Nanobody mutations against serine peptidase inhibitor Kazal type 1

Target: serine peptidase inhibitor Kazal type 1, from Tetrapoda: MKITSIFLLTILALMSYSGDCRINKQGRQPVCEDIGGCIKIYDPVCGTDGRTYPNECTLCQENKNRQFPVLIRKKGTC
Starting nanobody, with residues in both chains numbered sequentially: QVQLVESGGGLVQAGGSLRLSCAASGFTYPILSNHWYRQAPGKEREWVAAIEVSDGSTHYADSVKGRFTISRDNAKNTVYLQMNSLKPEDTAVYYCNVIVLPSKRLIEDYWGQGTQVTVSS

Backbone model:
């Protein structure tokens, strides 16, 4: 019983560690609204794909056709 | 007046190649980036490739990496998409897109008329 609990805790810690590393390297989730189109504002974001998007909304629109969404690595150009 | 004219589309057998061109004229603002999009019948428009004018860096959708190459001839103000190892699922109307920066806070985008690419099996 105690051995089983310790094993479960170590598995959870390993999963958390792996998830944290991946999440930190992948960046933040973009905030996407279903507004039909993007306002023509230049407010660039750098995607985890290494591409500069002219604004966060443009990244959101492009993610609609992706199996795995691109996240925001940082504000501004890459 | 701004014009974007795509050319180079057509019918090609699977495994073949095509090179698309997008000639740009009439732009008075700096071009930030050039893009190719495609739209198959009954589907939403899909981004394919981008080239950044400032440093020449290129980016591709996963579905075309290793097969397609975007390039730009700055002297001719023309963007190309070299499409190799074509598959039937590449069949679509391909659109040229240009993003310009008329001010530090605004963008404008322009679209060509599209060129049909049909890949037969």
């Amino acid at each position: 019983m105690k051995i089983t609990s310790i094993f479960l805790l170590t598995i959870l810690a390993l999963m958390s560690y792996s998830g944290d590393c991946r999440i930190n390297k992948q960046g933040r989730q973009p905030v996407c609204e279903d507004i039909g189109g993007c306002i023509k504002i230049y407010d660039p974001v750098c995607g985890t794909d290494g591409r500069t998007y002219p604004n966060e909304c443009t990244l959101c629109q492009e993610n609609k056709n992706r199996q795995f969404p691109v996240l925001i690595r940082k504000k501004g150009t890459c | 007046q701004v014009q974007l004219v795509e050319s180079g589309g057509g019918l090609v057998q699977a495994g073949g190649s095509l090179r698309l061109s997008c000639a740009a004229s009439g732009f008075t603002y700096p071009i930030l980036s050039n893009h190719w999009y495609r739209q198959a019948p009954g589907k939403e428009r899909e981004w394919v490739a981008a080239i950044e004018v400032s440093d020449g860096s290129t980016h591709y959708a996963d579905s075309v990496k290793g097969r397609f190459t975007i390039s730009r001839d700055n002297a001719k103000n023309t963007v190309y998409l070299q499409m190799n190892s074509l598959k039937p699922e590449d069949t679509a109307v391909y659109y040229c897109n240009v993003i310009v920066l008329p001010s530090k806070r605004l963008i404008e985008d322009y679209w060509g008329q599209g060129t049909q690419v049909t890949v037969s099996s």

Every structure and every effect described here is a model's prediction, and none has been checked at the bench.

1. The first mutant carries H59W + I107E, made in the starting nanobody, which serves as the working design. Predicted affinity falls, and the working design is kept. His59, in CDR2, rests against the target's Arg51. Ile107, in CDR3, lies against the target's Lys40, Tyr42 and Pro54, and its backbone hydrogen-bonds with the backbone of Lys40. The mutant's own pose is too uncertain to show what Trp59 and Glu107 touch. A likely problem is that Glu107 puts a charge where a greasy side chain had been packing, but the two mutations are not separated.

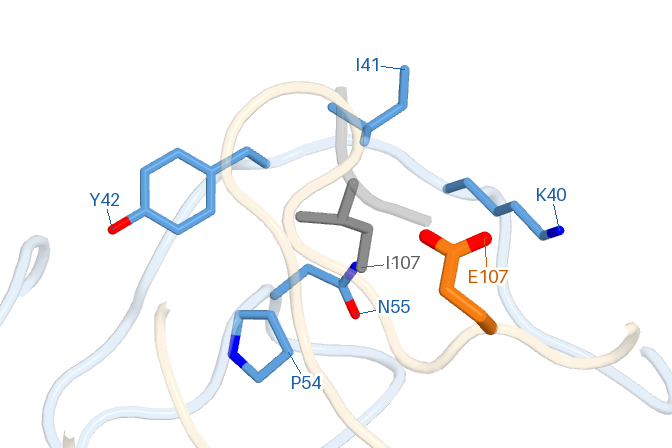
I107E, laid onto the earlier design's pose, with the old side chain gray, the new one orange and the target's Lys40, Ile41, Tyr42, Pro54 and Asn55 blue. These views use one predicted model apiece and draw its polar contacts as dashes; the text follows the consensus of the predictions, so the two can differ.

2. A50W + H59N changes two CDR2 positions. The pair is predicted to destabilize the complex, so the working design does not change. Ala50 is small and only grazes the target's Arg51, while His59 packs against that same arginine. No dependable placement emerges for either new side chain. Trp50 may simply be too bulky for a spot that held an alanine, and Asn59 offers less surface than histidine, but the share of each is unknown.

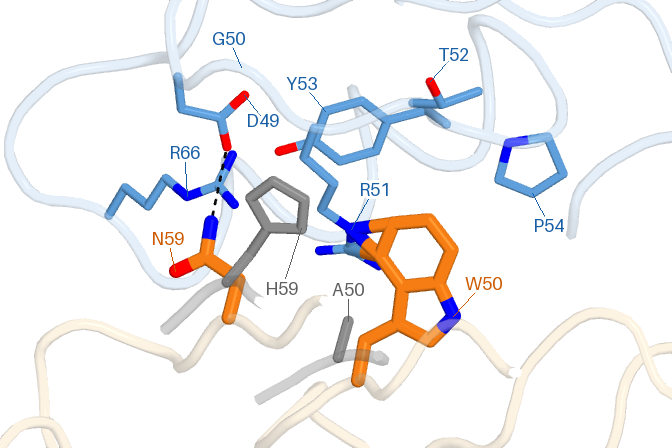
A50W and H59N, with the target's Asp49, Gly50, Arg51, Thr52, Tyr53, Pro54 and Arg66.

3. L32Y + R105K joins a CDR1 mutation to one in CDR3. Predicted affinity falls, and the mutant is set aside. Both positions meet the target's Tyr42: Leu32 through its side chain, Arg105 through a hydrogen bond between the two backbones. The model is unsure how this mutant sits, so the fate of those contacts cannot be read. Tyrosine is larger and more polar than leucine, which may suit the space beside Tyr42 less well. Lysine keeps the positive charge of Arg105, so the contacts give no clear reason to blame it.

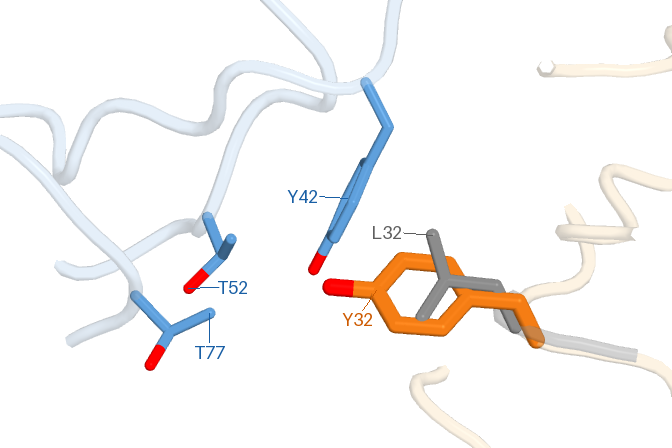
L32Y, laid onto the earlier design's pose, with the target's Tyr42, Thr52 and Thr77.

4. L101P is a single mutation in CDR3. It is predicted to destabilize the complex, and the working design stands. Leu101 lays its hydrophobic side chain against the target's Tyr42. The prediction for the mutant is too vague to say what Pro101 does in its place. Proline is smaller and more rigid than leucine, so it probably covers less of the tyrosine and may also disturb the shape of the loop.

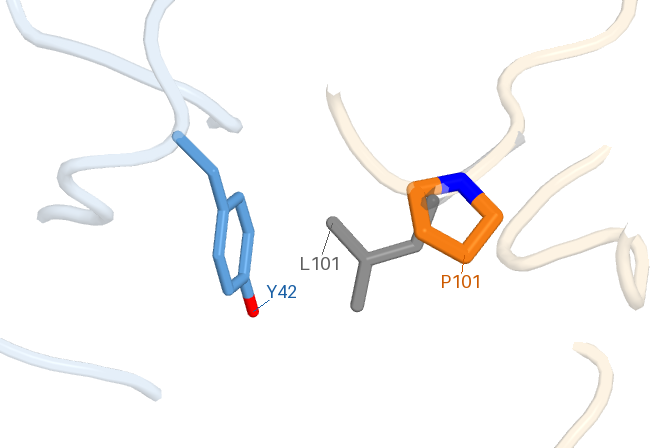
L101P, laid onto the earlier design's pose, with the target's Tyr42.

5. I99G + K104T trims two side chains in CDR3. Predicted affinity drops, and neither mutation is carried forward. In the working design both residues sit at the margin of the interface, Ile99 near the target's Pro54 and Lys104 near its Tyr42, each with only slight contact. The mutant's contacts cannot be read with any confidence. Glycine has no side chain to offer Pro54, and it loosens the backbone, which may be part of the cost; the effect of Thr104 cannot be told apart from it.

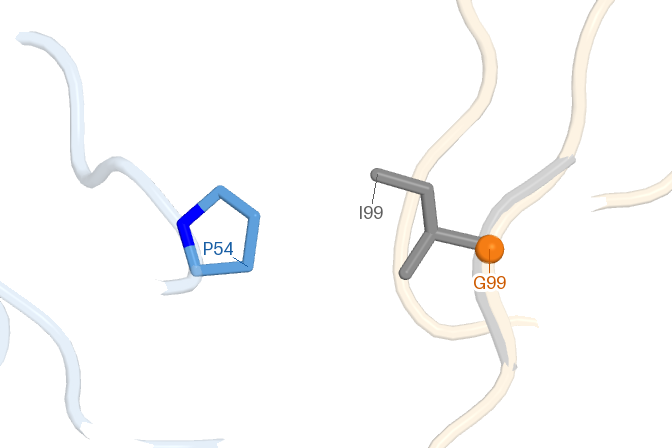
I99G, laid onto the earlier design's pose, with the target's Pro54.

6. I99T + L106Y again alters CDR3, at the position near Pro54 and at one beside the target's Lys40, Ile41 and Tyr42. The mutant is predicted to bind less well than the working design, which remains in place. Ile99 and Leu106 both make light contact at the start. Where Thr99 and Tyr106 end up is not resolved. Both replacements bring a hydroxyl group to a position that held a purely hydrophobic side chain, a plausible reason for the loss, though not one that can be assigned to either mutation.

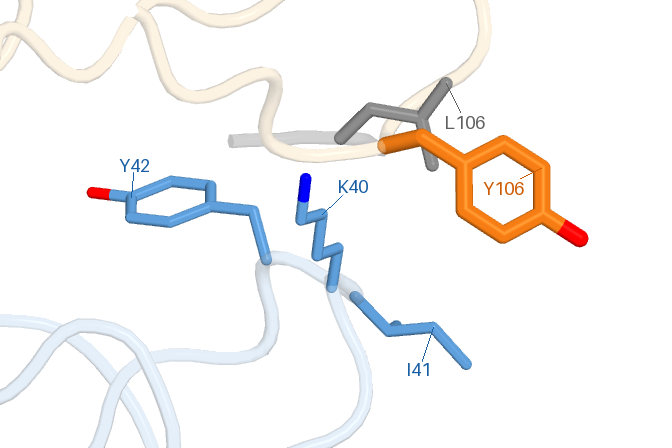
L106Y, with the target's Lys40, Ile41 and Tyr42.

7. L106I + I107W changes two neighbors in CDR3. Predicted affinity rises, and this mutant becomes the working design. Ile106 touches Lys40, Ile41 and Tyr42 of the target as lightly as Leu106 did. Trp107 keeps the backbone hydrogen bond with Lys40 and the packing on Lys40, Tyr42 and Pro54, then extends to Ile41 and Thr58. The binder's Ile99 also settles against Pro54. The broad aromatic ring of tryptophan probably helps by covering more of the target, although the two mutations arrive together.

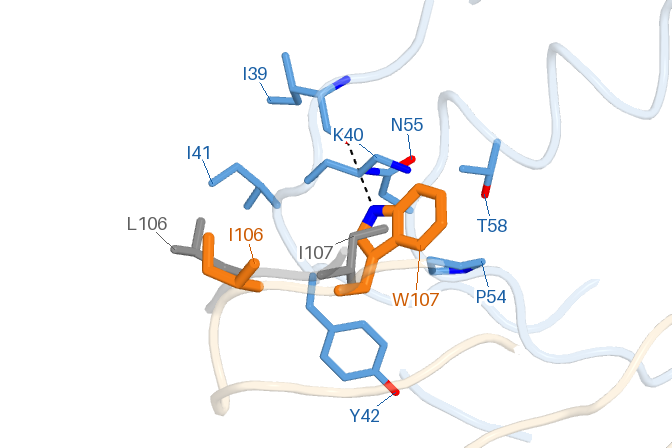
L106I and I107W, with the target's Ile39, Lys40, Ile41, Tyr42, Pro54, Asn55 and Thr58.

8. E52Q + I106L pairs a CDR2 mutation with a return to leucine in CDR3. Predicted affinity falls sharply, and the working design is retained. The side chain of Glu52 hydrogen-bonds to the backbone of the target's Thr52, while Ile106 lightly touches Lys40, Ile41 and Tyr42. The mutant has no trustworthy pose to compare. Glutamine can still form hydrogen bonds but lacks glutamate's negative charge, which may matter here; this mutant alone cannot say which change does the harm.

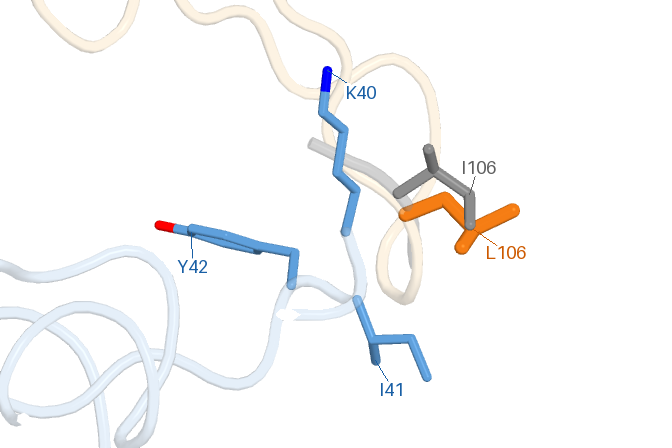
I106L, with the target's Lys40, Ile41 and Tyr42.

9. R105L is tested alone in CDR3. It is predicted to destabilize the complex strongly, so Arg105 stays. The recorded contact of Arg105 is a hydrogen bond between its backbone and that of the target's Tyr42, which a leucine could in principle also make. The mutant's arrangement is not predicted clearly enough to show whether it does. The contacts therefore leave the size of the loss unexplained, even though a long, charged side chain has been replaced by a hydrophobic one.

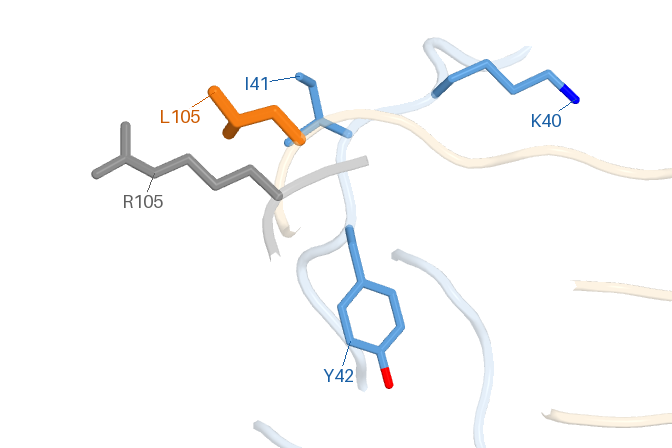
R105L, laid onto the earlier design's pose, with the target's Lys40, Ile41 and Tyr42.

10. R105T + W107I makes two changes in CDR3, the second restoring the starting residue. Predicted affinity falls by a large margin, and the working design is unchanged. Arg105 pairs with Tyr42 of the target through the backbone, and Trp107 spreads over Lys40, Ile41, Tyr42, Pro54 and Thr58. The new contacts remain unclear. Isoleucine is smaller than tryptophan and should cover less of this surface, but Thr105 may contribute just as much to the loss.

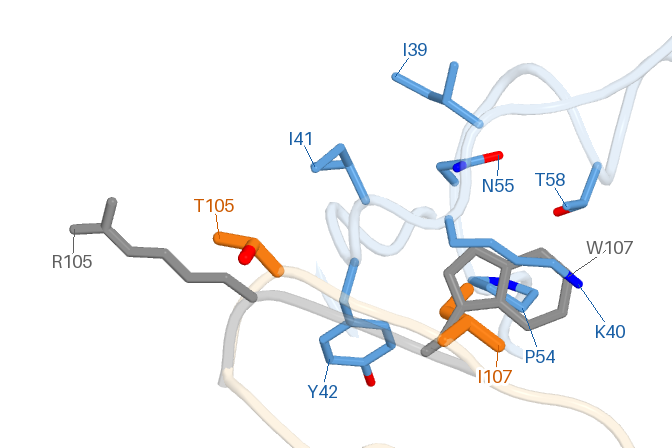
R105T and W107I, laid onto the earlier design's pose, with the target's Ile39, Lys40, Ile41, Tyr42, Pro54, Asn55 and Thr58.

11. L101E places an acid in CDR3 where leucine meets the target's Tyr42. Predicted affinity falls, and Leu101 is kept. The model gives no firm position for Glu101, so the new contacts are unknown. The likely reason is polarity: a charged carboxylate is a poor substitute for a hydrophobic side chain resting against an aromatic ring.

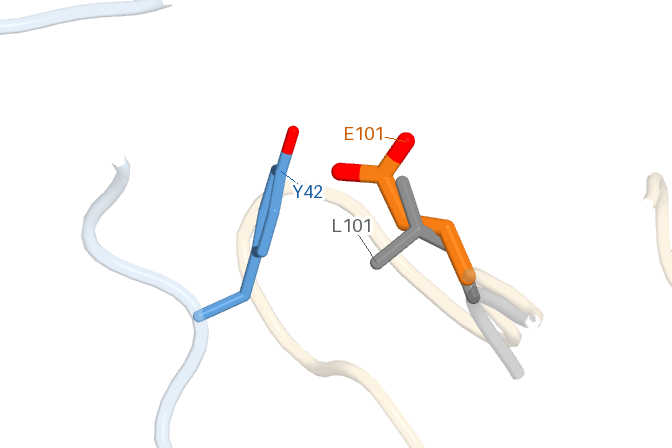
L101E, laid onto the earlier design's pose, with the target's Tyr42.

12. L32I + N34H changes two positions in CDR1. The mutant is predicted to stabilize the complex, and it becomes the new working design. Ile32 packs against the target's Tyr42 just as Leu32 did, keeping a hydrophobic side chain there. Position 34 has no lasting contact with the target, either as asparagine or as histidine. The listed contacts thus do not account for the gain, and the two mutations cannot be credited separately.

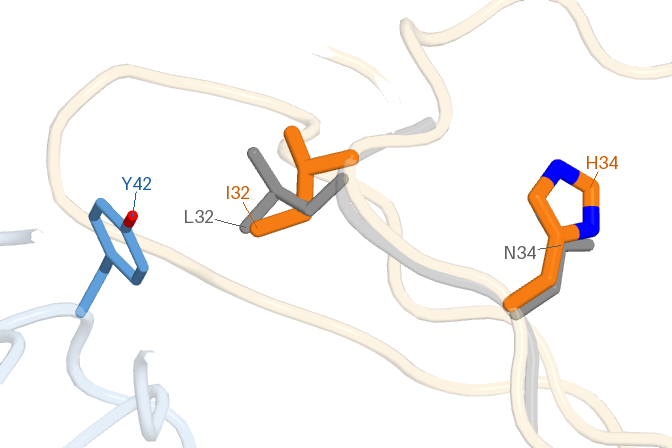
L32I and N34H, with the target's Tyr42.

13. E52Q + L101M combines mutations in CDR2 and CDR3. A large fall in predicted affinity follows, and the working design holds. In this version of the binder, Glu52 makes only light contact with the target's Arg51 and Thr52, and Leu101 packs on Tyr42. The mutant's interface is not defined well enough to compare. Methionine is still hydrophobic, so its chemistry gives little reason for so large a loss. Removing the negative charge near Arg51 is a more natural suspect, but it is not isolated.

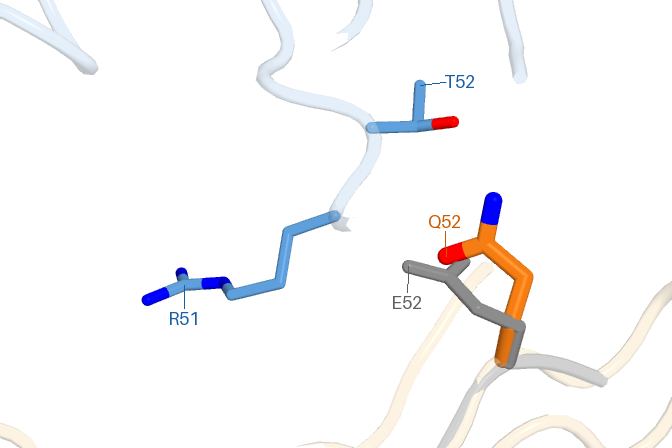
E52Q, laid onto the earlier design's pose, with the target's Arg51 and Thr52.

14. H35Q + I106L links a CDR1 mutation to one in CDR3. It is predicted to destabilize the complex severely, and it is not carried forward. Here the new contacts can be seen, and locally they look richer: Gln35 hydrogen-bonds to the target's Arg51, which His35 only grazed, and Leu106 packs against Ile41. Yet the whole binder shifts on the target, and the hydrogen bond from the backbone of Arg45 to Asn65 disappears. The shift may outweigh the local gains, though the contacts do not settle the matter.

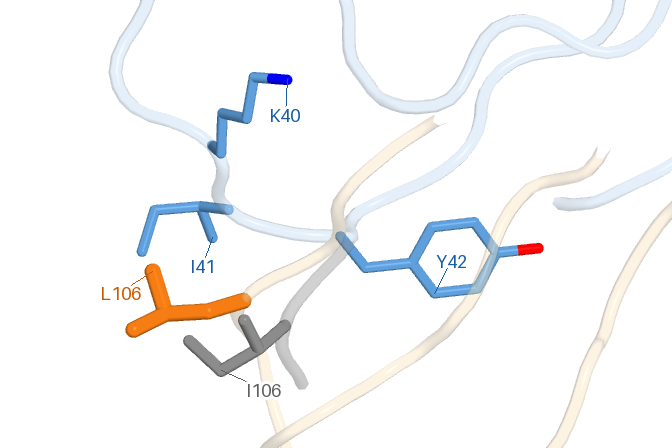
I106L, with the target's Lys40, Ile41 and Tyr42.

15. H59P is a single CDR2 mutation. Predicted affinity rises, and Pro59 enters the working design. His59 packs on the target's Gly50 and Arg51 and uses its side chain to hydrogen-bond to the backbone of Gly50. Proline gives up that bond but keeps the packing. Elsewhere, the binder's Tyr37 gains a hydrogen bond to Arg51, while the backbone of Arg45 loses its bond to Asn65. Proline's rigidity may help by holding this part of CDR2 ready to bind.

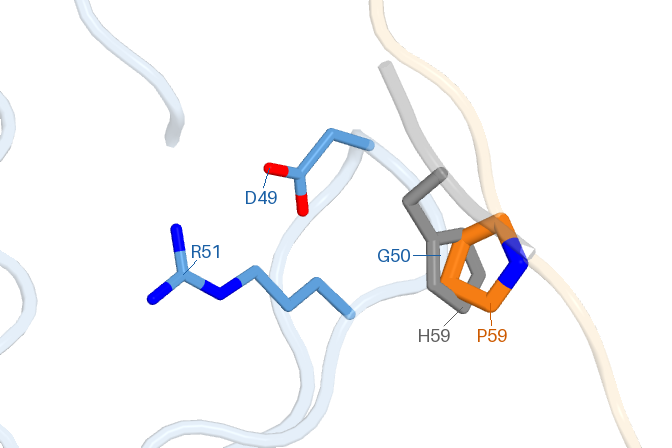
H59P, with the target's Asp49, Gly50 and Arg51.

16. I32L + H35N alters two CDR1 positions. Predicted affinity is essentially unchanged, so the working design stays as it is. Leu32 packs on the target's Tyr42 as Ile32 does, and Asn35 grazes Arg51 much like His35. Glu52 now packs on Thr52 and hydrogen-bonds to its backbone, with no visible benefit overall. Leucine and isoleucine are similar in size and greasiness, which fits the even result.

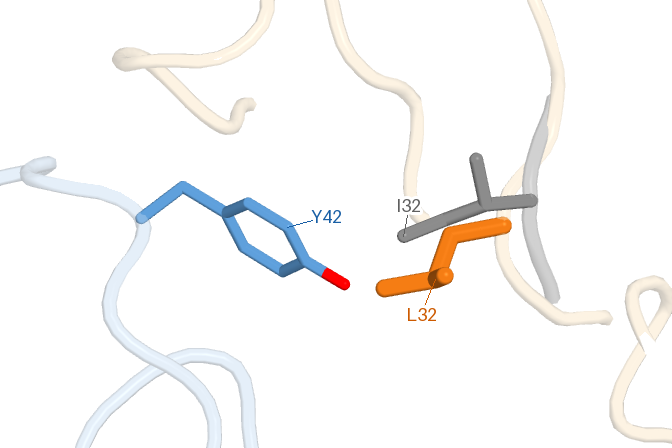
I32L, with the target's Tyr42.

17. P59H + I106L puts back the starting residues at one CDR2 and one CDR3 position. Predicted affinity falls steeply, and the mutant is rejected. His59 recovers its side-chain hydrogen bond to the backbone of the target's Gly50 and still packs on Gly50 and Arg51, while Leu106 touches the same residues as Ile106. On contacts alone, this mutant should look no worse. Losing proline's rigidity is a possible reason, consistent with the gain from H59P.

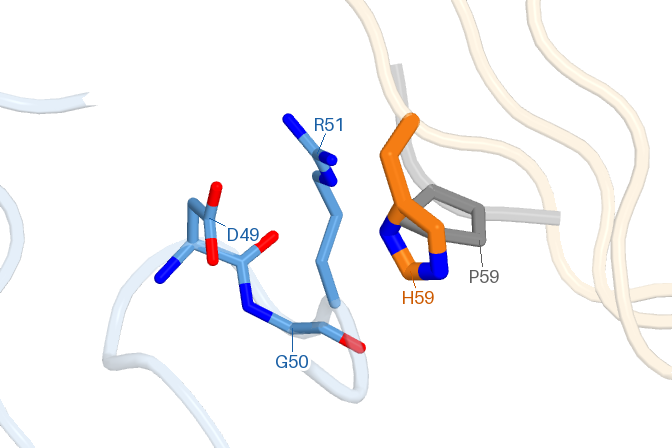
P59H, with the target's Asp49, Gly50 and Arg51.

18. H35N + I106L pairs a CDR1 mutation with one in CDR3. The mutant is predicted to bind about as well as the working design, which is left in place. Asn35 and Leu106 make the same slight contacts as the residues they replace, with Arg51 and with Lys40, Ile41 and Tyr42 of the target. Glu52 again gains packing on Thr52 and a hydrogen bond to its backbone. Both replaced residues sit lightly on the target, which may be why so little changes.

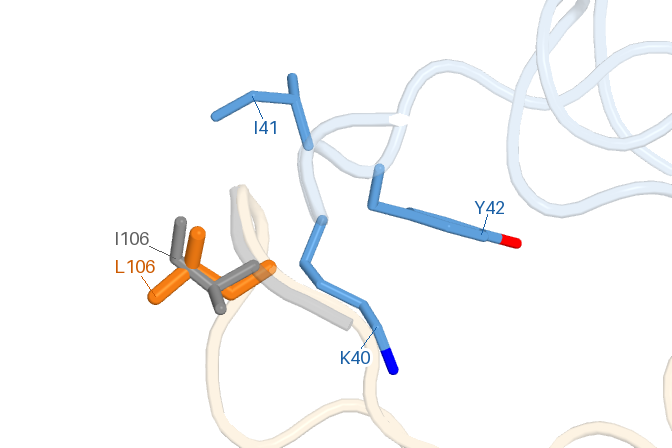
I106L, with the target's Lys40, Ile41 and Tyr42.

19. I106L is now made alone in CDR3. Predicted affinity does not move appreciably, and Ile106 remains. Leucine lightly touches the target's Lys40, Ile41 and Tyr42, exactly as isoleucine does, and the two side chains are close in size and equally hydrophobic. Because I106L is neutral by itself in this design, the steep loss with P59H + I106L points to P59H, or to the two acting together.

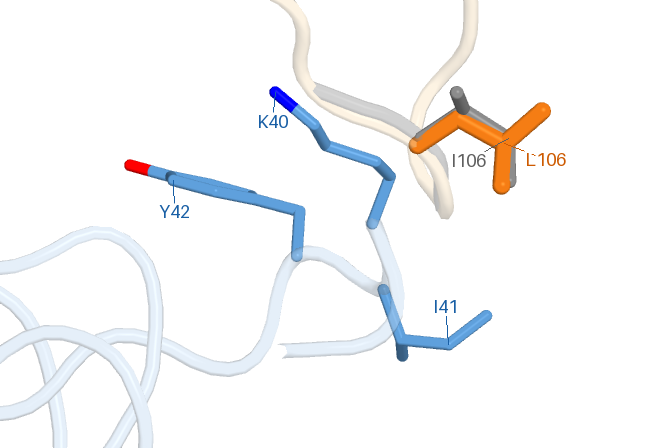
I106L, with the target's Lys40, Ile41 and Tyr42.

The best design is therefore the H59P mutant, which carries L32I, N34H, H59P, L106I and I107W relative to the start. Its predicted affinity is far higher than the starting nanobody's, and its modelled interface is held with moderate confidence.

Final design: QVQLVESGGGLVQAGGSLRLSCAASGFTYPIISHHWYRQAPGKEREWVAAIEVSDGSTPYADSVKGRFTISRDNAKNTVYLQMNSLKPEDTAVYYCNVIVLPSKRIWEDYWGQGTQVTVSS

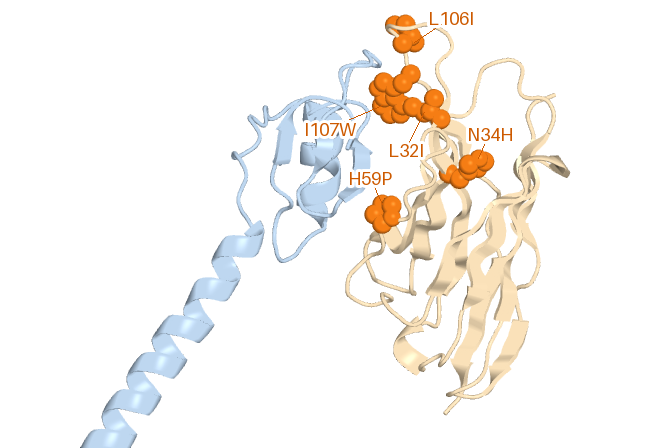
The whole final complex, with the target pale blue, the binder pale orange and the side chains that differ from the start shown as orange spheres.

What this target wants from a binder, as far as the predictions go, is a hydrophobic CDR3 against the loop around Lys40, Ile41 and Tyr42. Position 107 carries much of that contact and favors a large aromatic: tryptophan came in with a gain, and since leucine and isoleucine later prove equal at 106, it is the likelier source. Position 101 favors leucine against Tyr42; proline and glutamate each lose there on their own. Position 32 accepts leucine or isoleucine, while tyrosine lost only in company with R105K. Position 106 also takes either aliphatic residue. Ile99 seems worth keeping beside Pro54, though both of its replacements were tested with a second mutation.

At the strand from Gly50 to Thr52, the predictions favor proline at position 59, even at the cost of a hydrogen bond. Glu52 is best left alone, since both mutants with glutamine there lost heavily, each with a partner mutation. Position 35 tolerates asparagine, while glutamine remains doubtful. Arg105 should also stay, because leucine alone is costly, for reasons the contacts do not reveal. In the final model Glu108 and Asp109 form salt bridges with the target's Lys40, so acids suit that spot, although no mutation tests them.

The things to avoid are charge or rigidity at position 101, lost bulk at 107, and judging a mutation by its hydrogen bonds alone: H35Q + I106L and P59H + I106L both gain one and are still predicted to bind far less well.